# A helical minibinder against a UPF0248 protein

The starting design is an 86-residue helical minibinder, modelled against the UPF0248 protein V6M85_06390 from Sulfolobaceae.

Target sequence: MRIKDAINMIIWKYPDKLHDYVVIIKDRLADKGLKEIYFNEIERVDNYYLYLKGNEDIVIPLHRVLMIRRKSDNATIWKRGD

Starting design: GPERERIIRALVREFAGEFRTVLEAYKAKNGPDIDPEDPDVFGSFLFFLDEFRDRIPGHAARYKALLRSIERYGPALFRALVAAVQ

Structure prediction before any mutation:
């Protein structure tokens, strides 16, 4: 499954639970090279980029997304390479 | 616009050599047929390039600059680079 489709599926299925889902992105400036972005921070996704709410100048290339996790049970919902 | 197109042409001239190198490595792993219009190819290539720069000591800055340029100018720069090196 493409990362775009996985993101849109979660937004469509769980609109009231977006605070429980994160994308994990590669970020070489972060402490362990990883950063979490909560789904309630996501404005939209297209074929190439993830767009965040409240800051139109921040786009994240989708190739940096490594994983989607649910925080409540630490389930892996999507992982790059699967 | 015309300014964006000029920048893309300049970046193609600047990075054609490095792009050819990484594209050949990408093809060796993923097959010779590259569809530059496919968003999945764009994503998988950028992921590969980000890892490729970690494997090239002494040249990492050039491949980082190439990666950042493609991230910024998107599929238009990627398509132009593919066309330039074939």
């Amino acid at each position: 499954m493409r990362i775009k489709d996985a993101i849109n599926m979660i937004i469509w299925k769980y609109p009231d639970k977006l605070h429980d889902y994160v994308v994990i992105i590669k970020d070489r400036l972060a402490d362990k090279g990883l950063k979490e972005i909560y789904f309630n921070e996501i404005e939209r996704v297209d074929n190439y980029y993830l767009y965040l709410k409240g800051n139109e100048d921040i786009v994240i290339p989708l190739h940096r997304v490594l994983m989607i996790r649910r925080k409540s049970d630490n389930a892996t919902i999507w992982k790059r390479g699967d | 616009g015309p300014e964006r197109e000029r920048i893309i042409r300049a970046l193609v001239r600047e990075f054609a050599g490095e792009f050819r190198t990484v594209l050949e490595a990408y093809k060796a792993k993923n097959g010779p047929d590259i569809d530059p219009e496919d968003p999945d190819v764009f994503g998988s290539f950028l992921f590969f390039l980000d890892e490729f720069r970690d494997r090239i000591p002494g040249h990492a800055a050039r491949y980082k600059a190439l990666l950042r340029s493609i991230e910024r100018y998107g599929p238009a720069l990627f398509r132009a680079l593919v066309a330039a090196v074939q």

Every structure and every effect on binding described here is computed rather than measured.

The binder's second helix supplies most of the contacts. At one end, P39 and F42 lie against the target's Y48, and D40 forms a salt bridge with the target's R2. In the middle, L46 meets the target's H63 and F47 its R80. Farther along, D50, R53 and D54 face a basic patch formed by the target's K26 and R28. From the third helix, E71 reaches the target's Y49, P61, H63 and R64, while P75 of the fourth helix rests on its Y48.

Each round alters the template, meaning the best design so far, and is compared with it.

## The second helix and the surface around the target's Y48 and H63

Round 1 makes the change G43N, and the design ranks far better. Glycine at this second-helix position only grazes the target's H63, whereas asparagine forms a hydrogen bond with the backbone of the target's N47. A short amide appears to span a gap that glycine leaves open. This variant becomes the template.

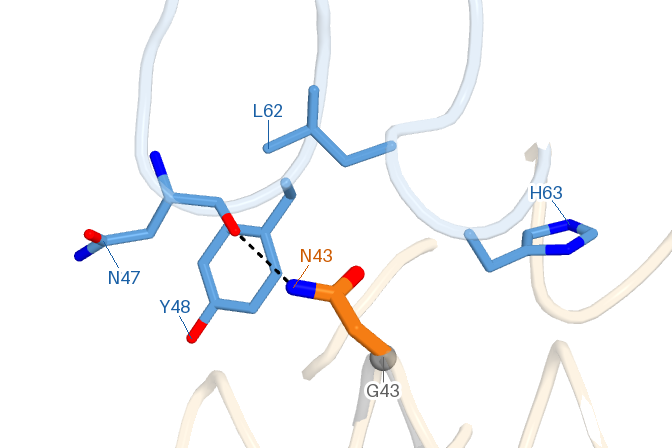
G43N, with the old residue in gray, the new side chain in orange and the target's N47, Y48, L62 and H63 in blue. In every panel, a dashed line is a polar contact in that particular model; the text goes by what most predictions agree on, which may be fewer bonds.

Round 2 combines L46A, D54R and L67V, and predicted affinity is far lower. In the template, L46 lies against the target's H63, L67 on the third helix brushes it, and D54 pairs with the target's R28. The variant cannot be placed reliably on the target. Lost nonpolar bulk and a reversed charge are both plausible causes, but their effects cannot be separated. The template stays.

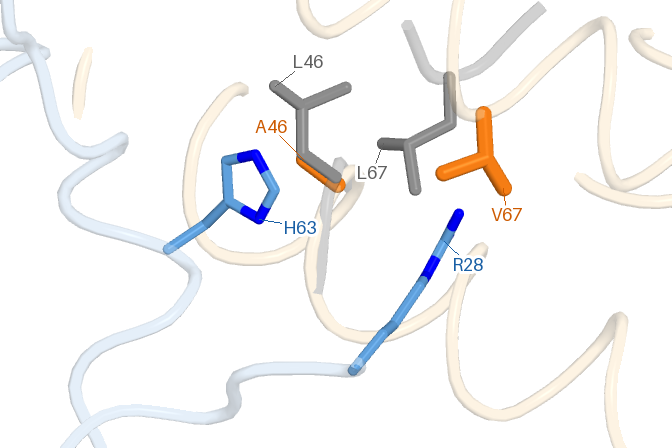
L46A and L67V, with the target's R28 and H63.

With P75A, in round 3, the design ranks worse and is set aside. Alanine still touches the target's Y48 from the fourth helix, as proline does. Proline rings often sit well against aromatic rings, and a lone methyl group probably matches the tyrosine less closely.

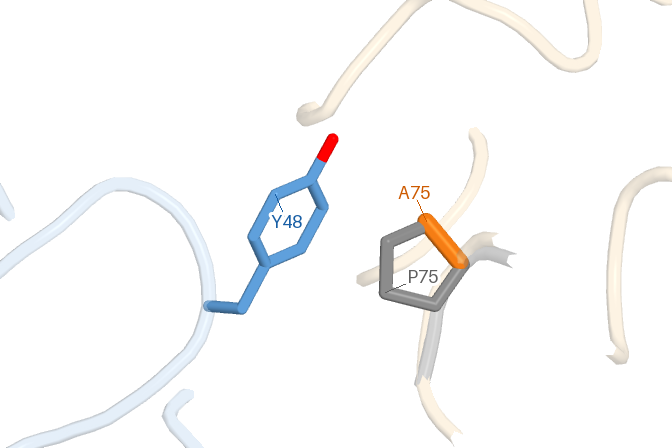
P75A beside the target's Y48.

Round 4 tries N43H, and the modelled interface deteriorates sharply. Asparagine bonds to the backbone of the target's N47, but with histidine no dependable arrangement of the complex emerges. Histidine can also form hydrogen bonds, so the difficulty may lie in the size and geometry of its ring. N43 is retained.

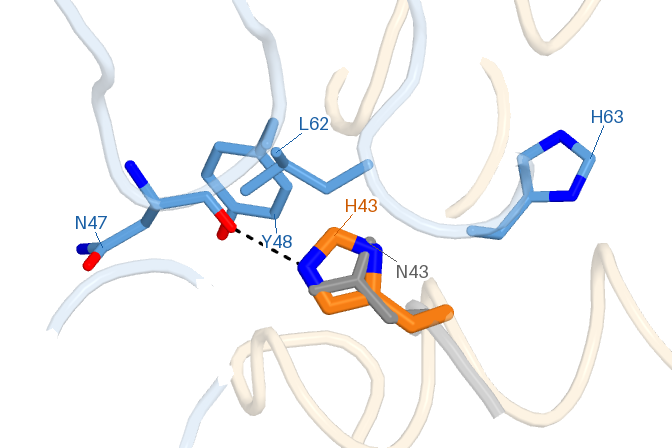
N43H, with the target's N47, Y48, L62 and H63.

The P75I variant of round 5 is expected to be a weaker binder, and the template keeps proline. Contact with the target's Y48 persists. Since a smaller and a larger nonpolar side chain both fall short, proline's shape or its restraint of the backbone seems to matter more than bulk.

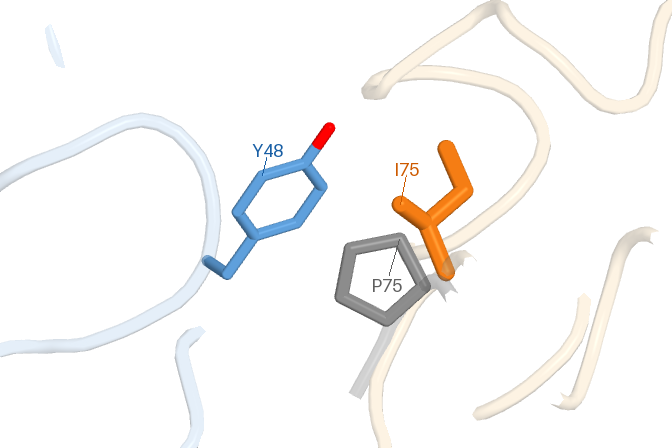
P75I beside the target's Y48.

Round 6 introduces L46N, which ranks far worse. Asparagine remains against the target's H63, but offers a polar amide where leucine offers hydrocarbon. Shielding an amide from water without a good hydrogen-bond partner is costly, which may explain the result. Leucine stays.

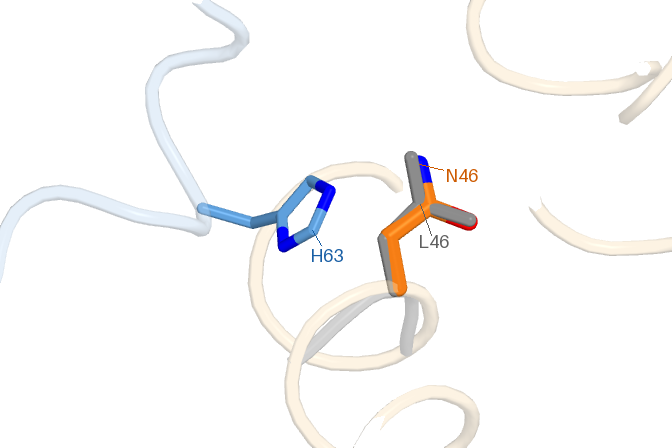
L46N beside the target's H63.

In round 7, L46S, F47Y and P75W come together, and predicted affinity is much lower. The original residues meet the target's H63, R80 and Y48, respectively, while the variant's placement is too uncertain to assign contacts. A polar residue at position 46 recalls round 6, and tryptophan could crowd the tyrosine, but no single change can be blamed. None is kept.

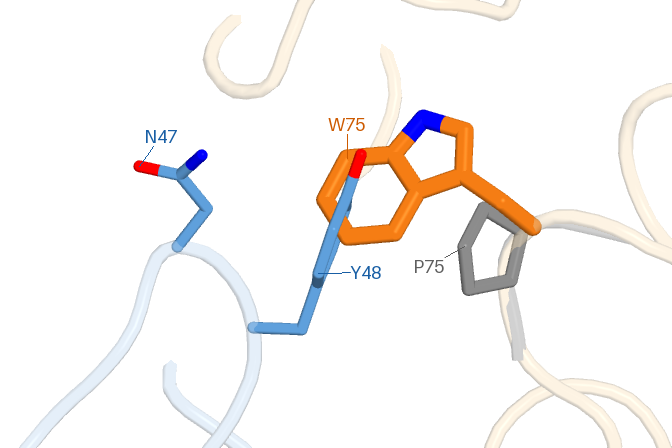
P75W, with the variant laid onto the earlier design's pose, near the target's N47 and Y48.

## The interface rim and the target's basic residues

Round 8 places E37P in a binder loop, and the ranking is essentially unchanged. Glutamate and proline alike only skim the target's Y48, so neither charge nor loop stiffness seems to count for much here. The template keeps E37.

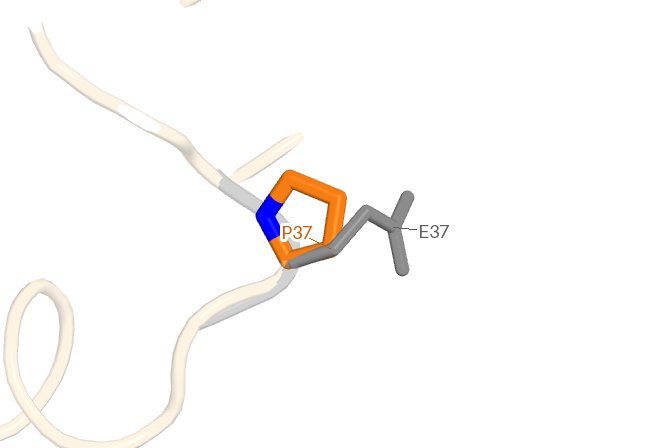
E37P, with no target residue close enough to be drawn.

Round 9 makes R53V, and the modelled interface improves. Arginine on the second helix lies against the target's R28, bringing like charges together, and valine keeps the contact without the charge. Nearby, the binder's D54 gains a salt bridge to the target's K26, and D50 comes against the target's H63. Relief of repulsion probably lets the acidic residues settle onto the basic patch. The template now carries G43N and R53V.

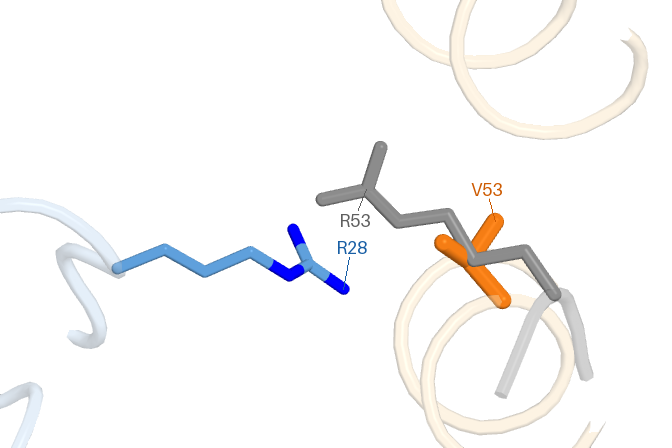
R53V beside the target's R28.

After I70E, in round 10, the design is expected to be a far weaker binder. Isoleucine on the third helix makes only glancing contact with the target's Y49, and glutamate makes no lasting contact. So small a difference does not explain the outcome, though I70 may help hold the binder's own helices in place. The change is dropped.

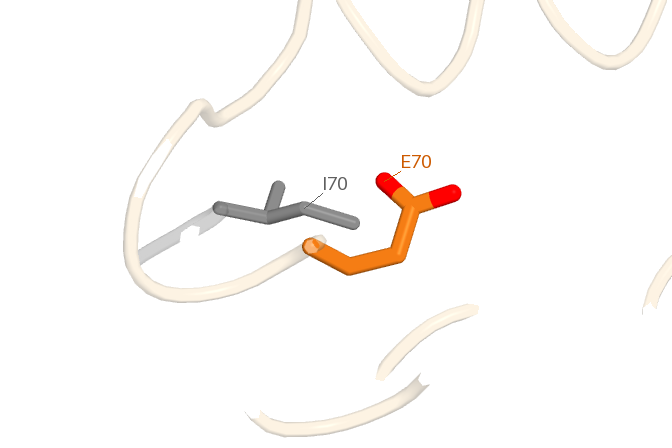
I70E, with no target residue near enough to show.

Round 11 tests F47D, and it ranks far worse. Phenylalanine lies against the target's R80, whereas aspartate scarcely reaches either that residue or the target's H63. An acid near an arginine might look attractive, but no salt bridge appears, and the position seems to need nonpolar surface. The template is unchanged.

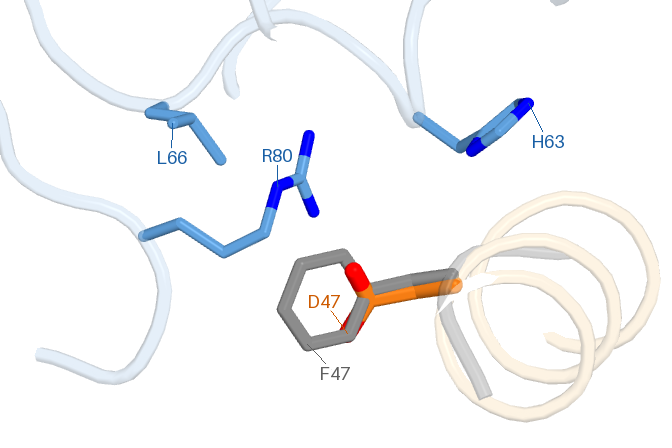
F47D, with the target's H63, L66 and R80.

With I70W in round 12, predicted affinity is far lower. Isoleucine lightly touches the target's Y49, and the tryptophan variant yields no trustworthy model of the complex. Taken with I70E, this suggests a site that accepts neither charge nor a large ring, although the contacts do not establish why. I70 remains.

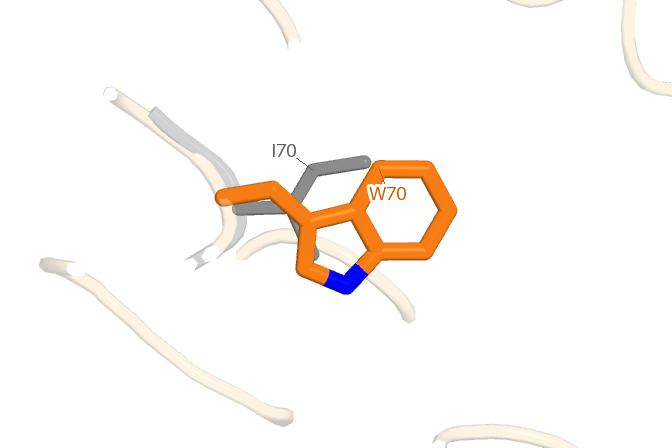
I70W, with no target residue within drawing range.

## The Y48 patch, the target's R2 and the binder's periphery

Round 13 makes F42I, and the design ranks worse. Both side chains reach from the second helix to the target's Y48. A flat aromatic ring probably complements the tyrosine better than a shorter, branched chain does, and phenylalanine is kept.

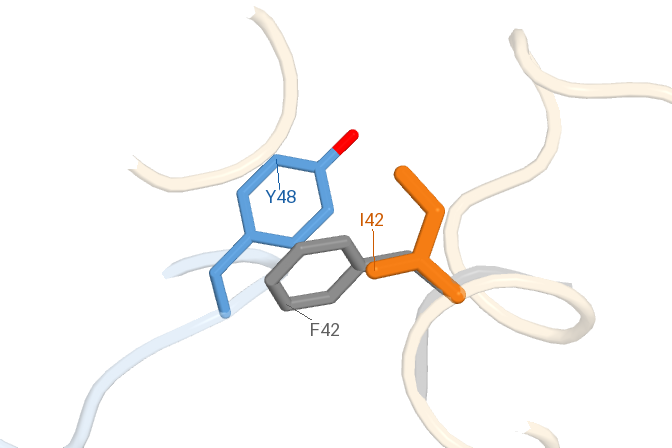
F42I beside the target's Y48.

A83R, in round 14, leaves predicted affinity about where it was. Neither residue at this fourth-helix position keeps in contact with the target, which is consistent with an added charge having little effect. The change is not carried forward.

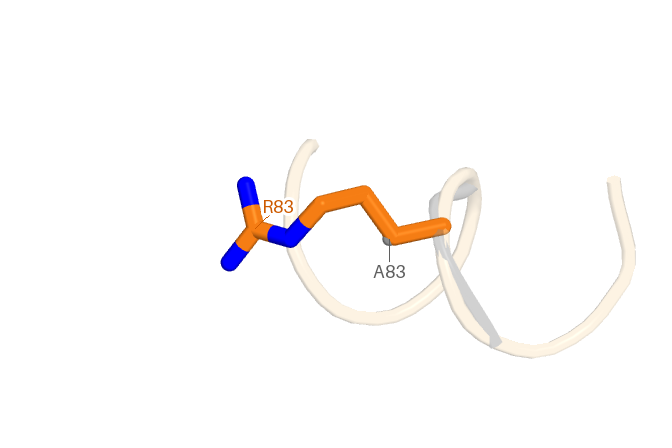
A83R, with no target residue close enough to appear.

Round 15 introduces D40N, and the modelled interface deteriorates greatly. Asparagine still lies against the target's R2, but the salt bridge made by aspartate is gone. Because the two side chains are nearly the same size and shape, the comparison points to the negative charge as the useful feature. D40 stays.

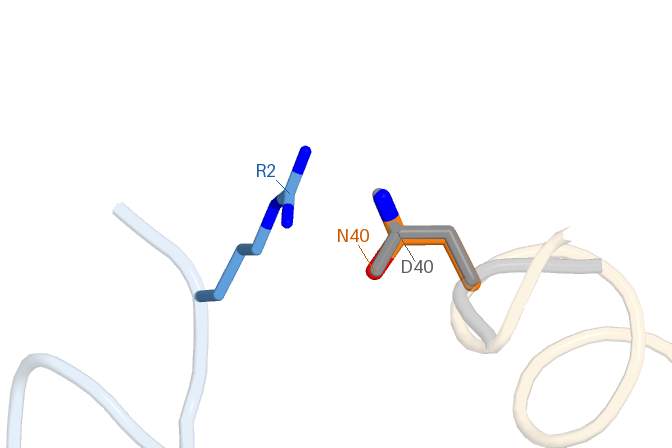
D40N beside the target's R2.

## The target's H63, R80 and R28, and the binder's outer positions

Round 16 combines F47I, K64L and R68L, and the variant ranks far worse. I47 contacts the target's H63 as well as its R80. On the third helix, L64 loses lysine's faint contact with the target's R28, while L68 grazes the target's Y49, where the template's R68 has no consistent partner.

The effects spread. The binder's I70 and E71 gain contacts with Y49, but its R62 approaches the like-charged R28 of the target. The binder's D50 also loses its salt bridge and packing with the target's K26, along with its contact with H63. The binder may have shifted at the expense of the basic patch, though no individual change can be held responsible. The set is discarded.

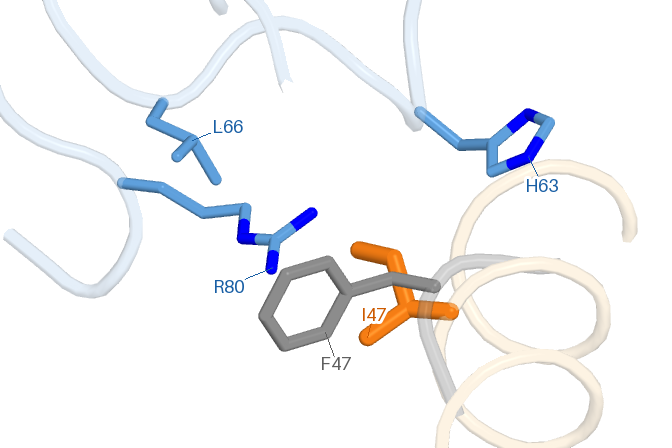
F47I in round 16, with the target's H63, L66 and R80.

Round 17 combines F47I, K64M and L81F, and the variant ranks better. I47 again touches the target's H63 and R80, and M64 now rests against the target's R28, which lysine only brushes. Flexible, uncharged methionine can plausibly lie along an arginine without repelling it. Position 81, on the fourth helix, has no lasting target contact before or after. The binder's D40 loses its packing against the target's R2 but keeps the salt bridge.

All three changes enter the template, and the credit belongs to the set. F47I appears with opposite outcomes in rounds 16 and 17, so its own contribution remains unknown.

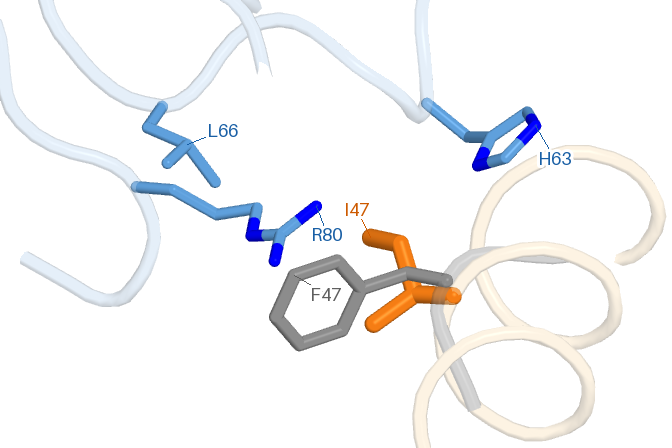
F47I in round 17, with the target's H63, L66 and R80.

Round 18 makes E18D, and the ranking holds about level. Neither acid engages the target from this first-helix position. Elsewhere the binder's E51 comes near the target's D82, a like charge, with no evident cost. The template keeps E18.

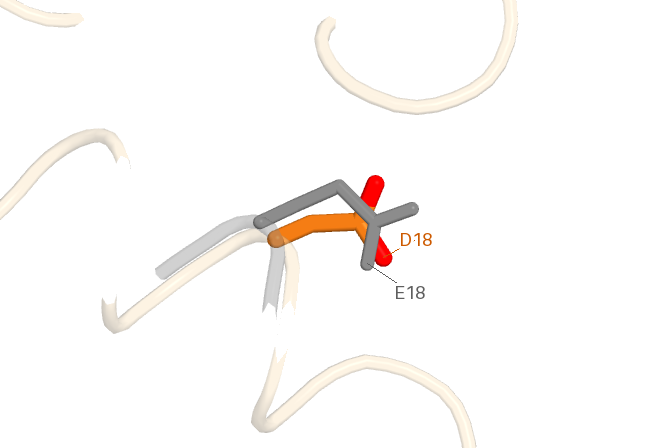
E18D, with no target residue near enough to be drawn.

## The interface as a whole

The best design of the series is that of round 17, carrying G43N, F47I, R53V, K64M and L81F. It ranks far better than the start, and its interface is predicted with confidence.

Final design: GPERERIIRALVREFAGEFRTVLEAYKAKNGPDIDPEDPDVFNSFLIFLDEFVDRIPGHAARYMALLRSIERYGPALFRAFVAAVQ

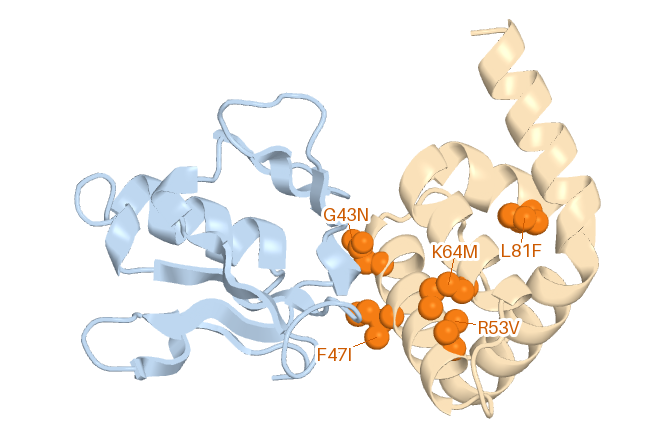
The whole final complex, with the target in pale blue, the binder in pale orange and the side chains that differ from the start as orange spheres.

The predictions favor a binder whose second helix offers a largely nonpolar middle with acidic residues at either end. Around the target's N47 and Y48, they prefer asparagine at binder position 43 for a hydrogen bond to the backbone, phenylalanine at 42 and proline at 75. Against the target's H63 and R80, they favor leucine at 46 and a hydrophobic residue at 47, either phenylalanine or, alongside M64 and F81, isoleucine.

The target's basic residues are best met by acidic or neutral partners. The binder's D40 pairs with R2, its D50 and D54 pair with K26 and R28, and valine is preferred to arginine at neighbouring position 53. The binder's P39, D50 and E71 contact the target in both the starting and final models, but they are never varied, so their importance is inferred from structure alone.

The predictions argue against small polar or acidic side chains at positions 46 and 47, histidine at 43, loss of the charge at 40, and positive charge close to the target's R28. They also disfavor glutamate or tryptophan at 70, a position that is sensitive despite its slight contact with the target. The changes tried at peripheral positions 18, 37 and 83 make little predicted difference.